# A minibinder along the strand and helix of a thioredoxin domain

The surface covered by this minibinder, on a bacterial thioredoxin domain-containing protein, consisted of an exposed β-strand, the loop after it, a neighboring helix and part of a proline-rich tail. Nothing was measured in the laboratory: both the structures and the effects on binding were computational predictions.

Target sequence: MRTPTALSLLLLGLSPLTWACKSEPPPAYVRLQGTAPTVADAPPSRALLIVFWASWCPPCRQETPQLVALAQAPPEDLQVVVFSHDETPQAVESFFKGPPPAPLHLRLDVDKRAGDAFGVDQLPVSVLLVDGRQVARFSGPREWDAGAMRRLLERLIREPPPSAPRPLD

Starting binder: MPPPPRFRATLIFRRRGRERRRRLPPAATLDEAYSEAARAARRFAPSADDTLYFQIDDGDPFIIYFDPRDRPAR

Predicted starting complex, target first:
């Protein structure tokens, strides 16, 4: 039962090809080529919470009220940026019944380029960048406005985990 | 059954494509789980080709990247 186990178990990381594609998180210091994702129209910020989201995604909709609450009163030095995988702005506006709340800094992720760069294959996924480096990755919906989550974000921003330069391609 | 502590941190150390996991005692709060994981992670001395991170599980696990090698030469 070795080969089928290797293939199916390697959804957790045991077939060489399947393992490499499915269970491995990106390295801590992977950076987008020369830039963090653009947050045009947002104030400068040490930290970005990059949220990959879509209006058709039920768990994305589930977390949206708390994400909005976080974005409207963010911890110091944090901005939220949402990359929508909706096909049209109209789909986003239909969900919000108007323009998306400005603090989300929402943009469509055309051709899913930002999602691909962060290895996003399910929604929602959120990535915390601090000083241009990935510090944390959250798969699935979160209680963004809960006190415990806010305190964690504040700690990660104020005292980010150590990081070392790594080769970039 | 009594509710378990909700937050379990697992340290993941990768070397040459192989992974070792160390699951820490569960914690009652997210803050405690992070503190214990960060404390345990500081004991590792990975080489340049190693990766260290930890995963905190509250039903939907998330990842904290941690690389203790950021110390410049002293």
């Amino acid at each position: 039962m070795r080969t089928p186990t290797a293939l199916s178990l390697l959804l957790l990381g045991l077939s060489p090809l399947t393992w490499a594609c499915k269970s491995e998180p990106p390295p801590a210091y992977v950076r987008l080529q020369g830039t963090a994702p653009t947050v045009a129209d947002a104030p400068p910020s040490r930290a970005l919470l990059i949220v990959f989201w879509a209006s058709w995604c039920p768990p994305c909709r589930q977390e949206t009220p708390q994400l909005v609450a976080l974005a409207q009163a963010p911890p110091e030095d944090l901005q939220v940026v949402v990359f929508s995988h909706d096909e049209t702005p109209q789909a986003v506006e239909s969900f919000f019944k108007g323009p998306p709340p400005a603090p989300l800094h929402l943009r469509l992720d055309v051709d899913k380029r930002a999602g691909d760069a962060f290895g996003v294959d399910q929604l929602p996924v959120s990535v915390l960048l601090v000083d241009g480096r990935q510090v944390a990755r959250f798969s699935g919906p979160r209680e963004w406005d809960a006190g415990a989550m806010r305190r964690l974000l504040e700690r990660l921003i104020r005292e980010p985990p150590p990081s070392a330069p790594r080769p970039l391609d | 059954m009594p509710p378990p502590p909700r937050f379990r941190a697992t340290l993941i150390f990768r070397r040459r494509g192989r992974e070792r996991r160390r699951r820490l005692p569960p914690a009652a709060t997210l803050d405690e789980a992070y503190s214990e994981a960060a404390r345990a992670a500081r004991r590792f001395a990975p080489s340049a080709d190693d990766t260290l991170y930890f995963q905190i599980d509250d039903g939907d696990p998330f990842i904290i990247y941690f690389d203790p090698r950021d110390r410049p030469a002293r």

The binder's fourth strand paired with the target's strand around V135 and R137, while its first helix lay against the target's L152, R155 and L156. Each step was compared with the baseline, the best design up to that point. Substitutions always refer to the binder, and residues numbered above 100 belong to the target.

## The fourth strand and its neighbors

The first step, I64T+F66V, was expected to hurt binding badly. I64 had rested against L156, and F66 against P161 and P162, but the variant could not be placed reliably on the target. Both substitutions reduced hydrophobic surface, a plausible cause, though their effects could not be separated.

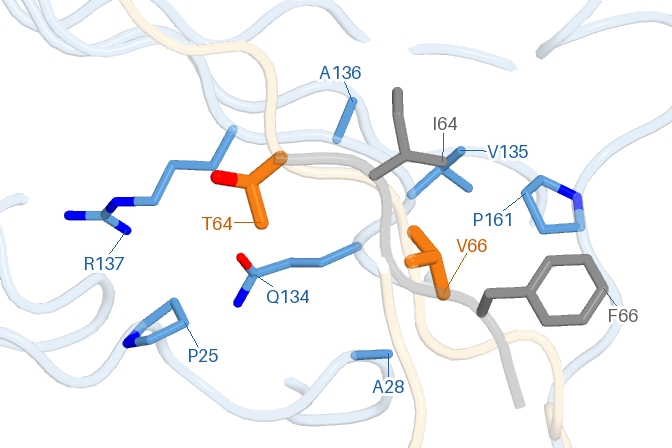
I64T+F66V laid onto the baseline pose near V135, R137 and P161, with old side chains in gray, new ones in orange and target residues in blue. Only one of the repeated predictions is pictured each time, with dashes for its possible hydrogen bonds; the text goes by what most predictions agree on, which may be fewer bonds.

I64V alone was predicted to be deleterious. Valine, one carbon shorter than isoleucine, only grazed V135, L156 and P161, and the binder shifted. In this setting, the extra carbon seemed to help it reach L156.

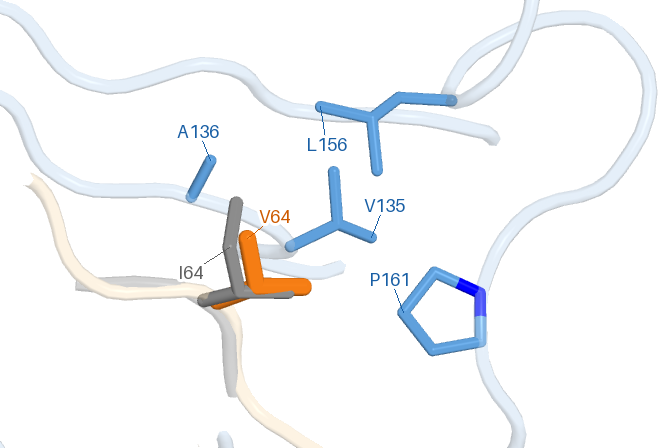
I64V beside the target's V135, A136, L156 and P161.

The calculation strongly disfavored F66P+R69F. F66 had lain on the tail prolines and R69 had just brushed A164; with both replaced, no dependable pose emerged. Losing the ring at 66 may have mattered here, but neither substitution was tested alone.

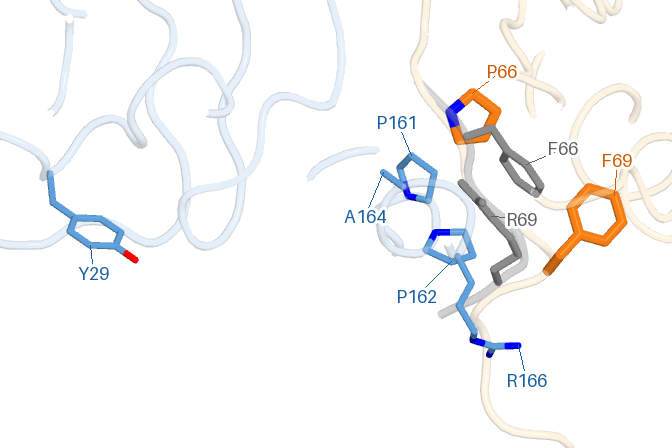
F66P+R69F near the target's P161, P162, A164 and R166.

P61T was expected to reduce affinity. The backbone of P61 had accepted a hydrogen bond from R142, and the variant's placement was uncertain. Threonine has the same carbonyl, so proline's rigidity may have been what held that group in position.

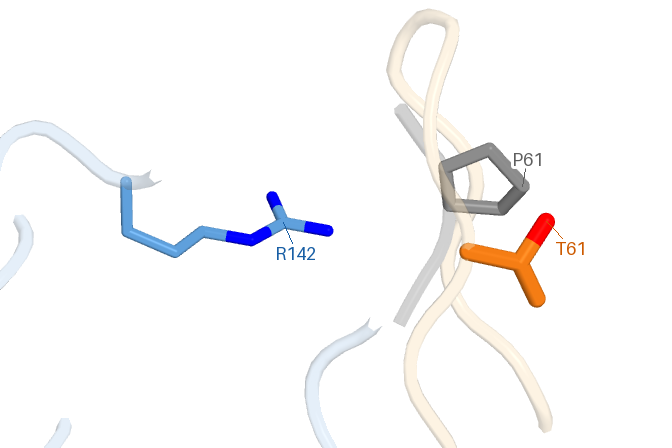
P61T next to the target's R142.

Y65P was predicted to be highly deleterious. Y65 had covered the target's A28 and Q134 through R137 while pairing with the V135 backbone. The variant had no trustworthy pose, perhaps because proline lacks the amide hydrogen used in strand pairing and restricts the chain.

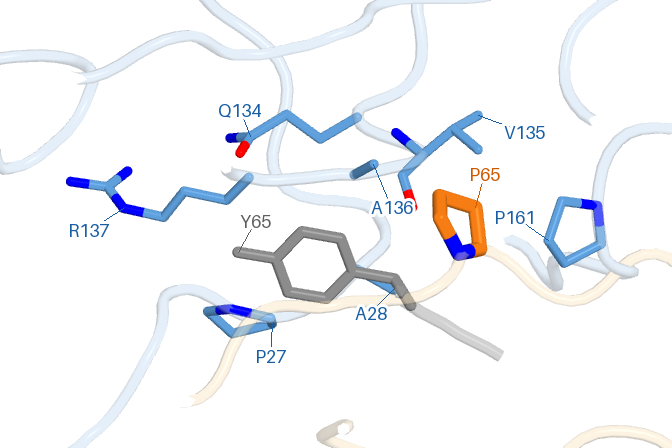
Y65P laid onto the baseline pose, beside the target's A28 and Q134 through R137.

R14Y+P61W+I63V was also expected to hurt considerably. The original residues had supplied a salt bridge to the target's E24, the hydrogen bond to R142 and backbone pairing with R137, respectively. With three changes and no reliable complex, the cause remained open.

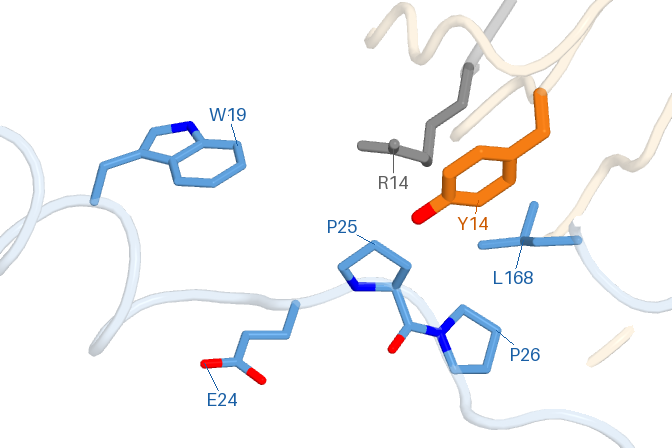
R14Y, one of the three substitutions, near the target's W19, E24, P25 and P26.

On its own, I63V was disfavored by the calculation. The pose moved, yet valine kept the backbone hydrogen bond to R137, so the contacts did not account for the loss.

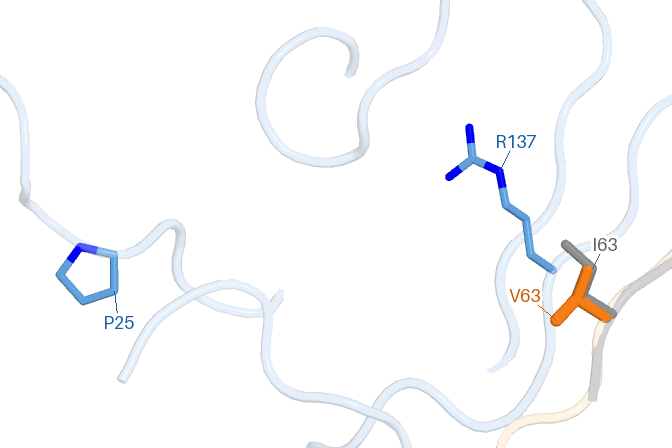
I63V with the target's P25 and R137.

## Where helix and strand met the target's leucines

Y34L+I63V was expected to reduce affinity sharply. Y34 had spread across L152, R155 and L156, and the variant found no convincing position. Since I63V alone had done less damage, the leucine probably added to it, perhaps by covering less of the target's helix than an aromatic ring.

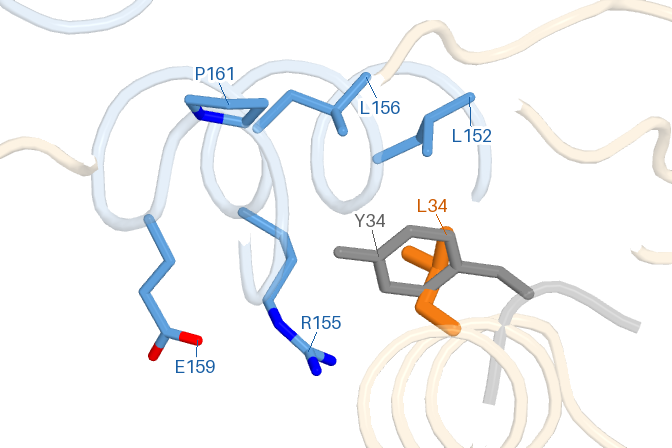
Y34L facing the target's L152, R155, L156 and P161.

For I64A, the predicted effect was severely deleterious. Alanine removed most of the side chain that had touched L156, and the pose became unreliable. Together with the valine result, this suggested that the position needed some hydrophobic bulk.

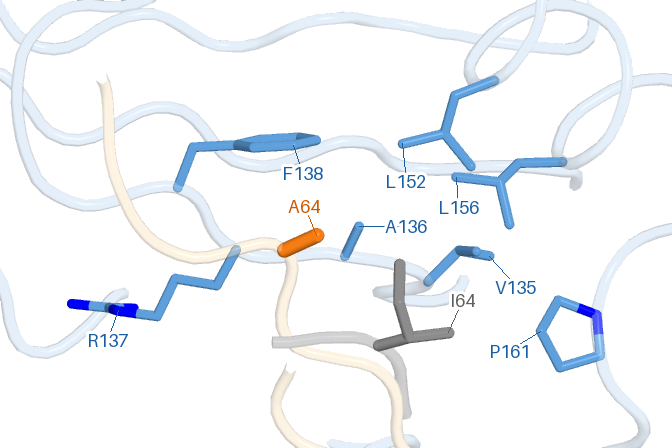
I64A laid onto the baseline pose, among the target's V135, F138, L152 and L156.

Y34M+Y53M was expected to hurt. M34 touched R155 and P161 but no longer the two leucines, and M53 gave up the tyrosine's contact with the target's P25. As the binder shifted, I64 reached P161, while L30 left A148 and the hydrogen bonds from S35 to R155 and from P61 to R142 disappeared. Flexible methionines may have been poor replacements for flat rings. The starting design remained the baseline.

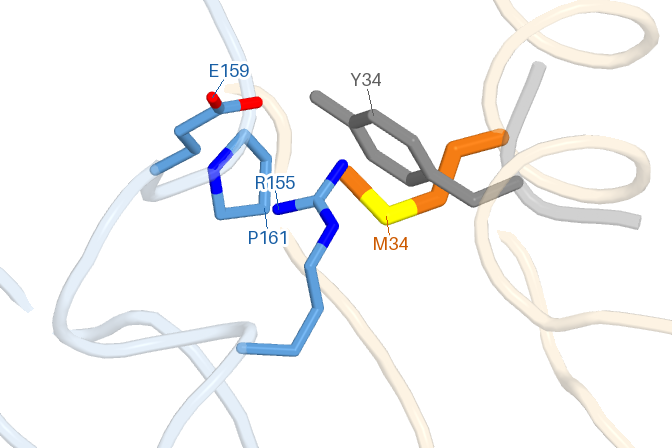
Y34M near the target's R155, E159 and P161, with the old binder laid onto the new pose.

The calculation favored F62I+I64V+Y65G, which became the baseline. I62 kept the contacts with F138 and R142 but not L152, and V64 lay against P161 instead of L156. G65 shed all of the tyrosine's packing while preserving the backbone bond to V135. In the shifted pose, L30 left A148, and D31 moved its salt bridge from R155 to R151 and packed against R151 and L152.

Three smaller side chains may have let the binder settle differently, though none could be credited individually. I64V had been unfavorable alone, so its neighbors evidently mattered.

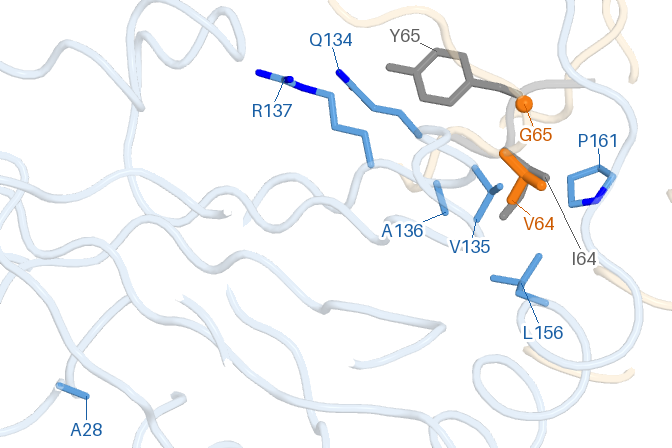
Y65G and I64V near the target's Q134 through R137, L156 and P161.

## The binder's loops and nearby helix positions

D60N was expected to enhance affinity and was carried forward. Asparagine retained the backbone hydrogen bond to R142 but lost the aspartate's packing on S139 and G140. The binder moved, restoring L30 to A148 while dropping D31's packing on R151 and L152 and P61's bond to R142. A neutral amide might be easier to shield from water than a carboxylate, but the contacts offered no clear explanation.

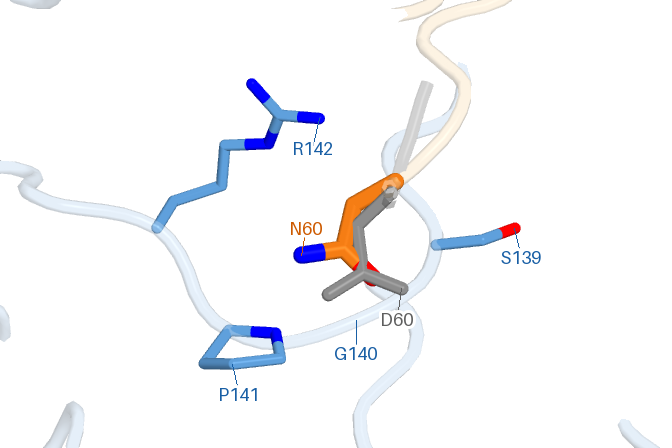
D60N beside the target's S139, G140, P141 and R142.

F7Y was predicted to be beneficial and joined the baseline. Neither residue made a lasting contact with the target, although the pose changed. Any effect of the added hydroxyl was presumably indirect.

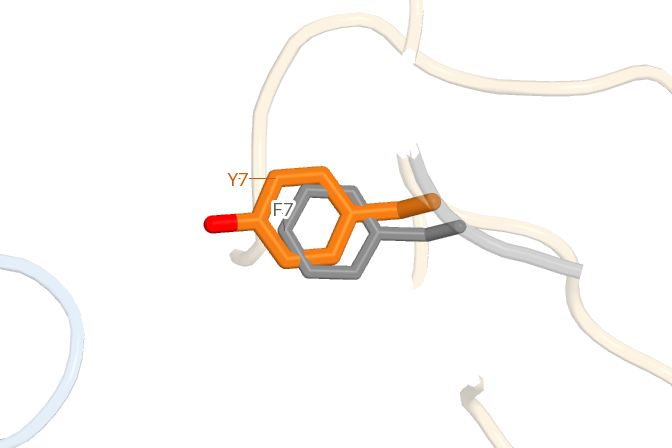
F7Y, with no target residue close enough to be drawn.

R42Q+G65D was strongly disfavored by the calculation. Q42 lost the arginine's faint contact with E159, while D65 still paired with V135. The shifted binder brought F66 onto P161 and P162 but broke the salt bridge between D31 and R151. A charge at 65 may have been awkward against the strand, though R42Q could also have contributed.

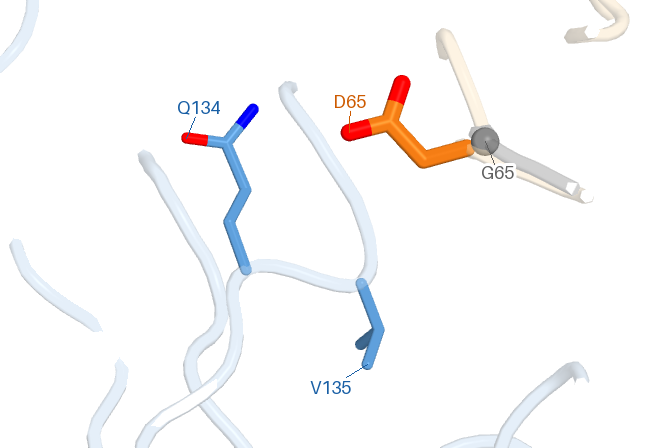
G65D by the target's Q134 and V135, with the old binder laid onto the new pose.

F66P+P68L was expected to help, and both substitutions were kept. F66 had by then only skimmed P162 and S163, and P68 had no stable contact. In the new pose, the P66 backbone accepted a hydrogen bond from R133, while L68 paired with the Q134 backbone and packed along Q134 through R137. L30 moved from A148 to M149, and D31 settled against A148 and R151.

Leucine supplied an amide hydrogen that proline lacked, and it covered much of the surface once occupied by Y65, which may explain the gain. F66P had earlier been part of an unfavorable pair, with a different partner and a baseline in which F66 packed on the tail.

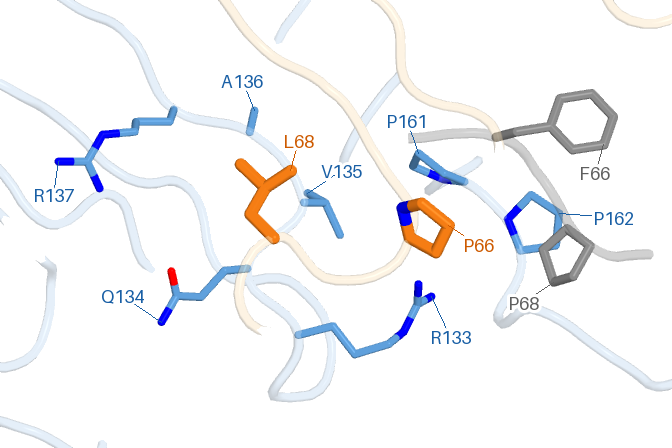
F66P+P68L along the target's R133 through R137, with the old binder laid onto the new pose.

D31Y+P66W was expected to reduce affinity greatly, and the baseline stood. Y31 touched more of the helix, spanning A148, R151, L152 and R155, but could not form the salt bridge to R151. W66 lay on P161 and gave up the bond to R133. With the shift, D67 left R133, and L68 lost its pairing and packing with Q134. The added aromatic surface apparently did not make up for these losses.

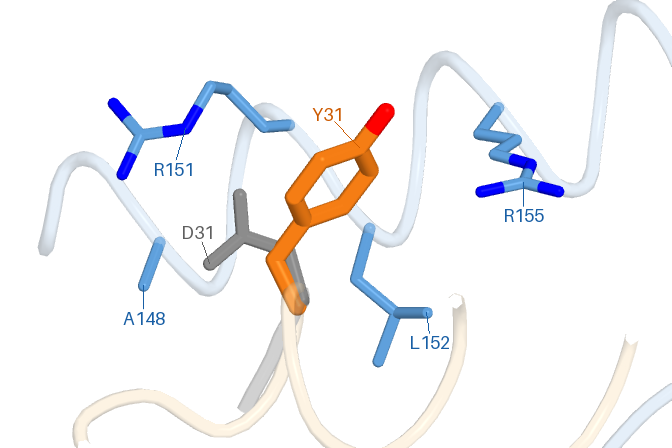
D31Y facing the target's A148, R151, L152 and R155.

## The interface as a whole

The best design overall carried F7Y+D60N+F62I+I64V+Y65G+F66P+P68L. It had a confidently modelled interface and was predicted to bind far better than the starting design.

Final binder: MPPPPRYRATLIFRRRGRERRRRLPPAATLDEAYSEAARAARRFAPSADDTLYFQIDDGNPIIVGPDLRDRPAR

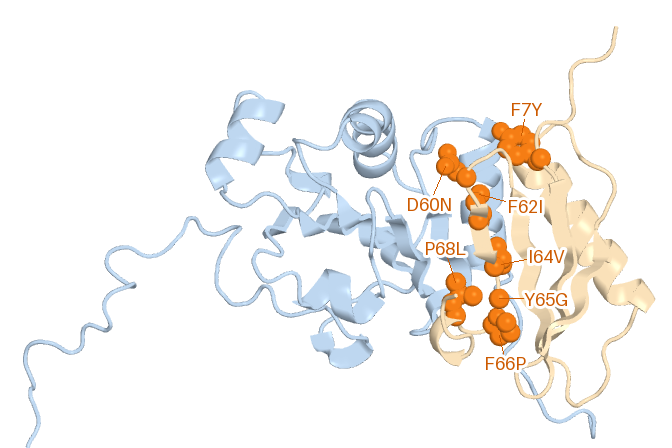
The whole final complex, with the target in pale blue, the binder in pale orange and side chains that differ from the start as orange spheres.

The predictions favored a long run of backbone hydrogen bonds along the target's strand: binder P61 to S139, I63 to R137, G65 to V135 and L68 to Q134, with P66 engaging R133. Proline suited 61 and isoleucine suited 63. Hydrophobic side chains at 62, 64 and 68 covered F138, P161 and the strand's face, respectively. Glycine at 65 and valine at 64 were favored in combination with I62, and proline at 66 together with L68.

On the target's helix, the calculations favored keeping binder L30 and the aromatic Y34 against L152 and its neighbors, an acidic D31 opposite R151, and the small polar S35 by R155. Around R142, they preferred a neutral asparagine at 60, while the binder's D58 provided a salt bridge.

The predictions argued against proline at 65, alanine at 64, and replacing P61 or I63. More tentatively, since these came only in combinations, they discouraged removing the ring at 34, adding a charge at 65, and placing bulky aromatics at 31 and 66 at the expense of the polar contacts there.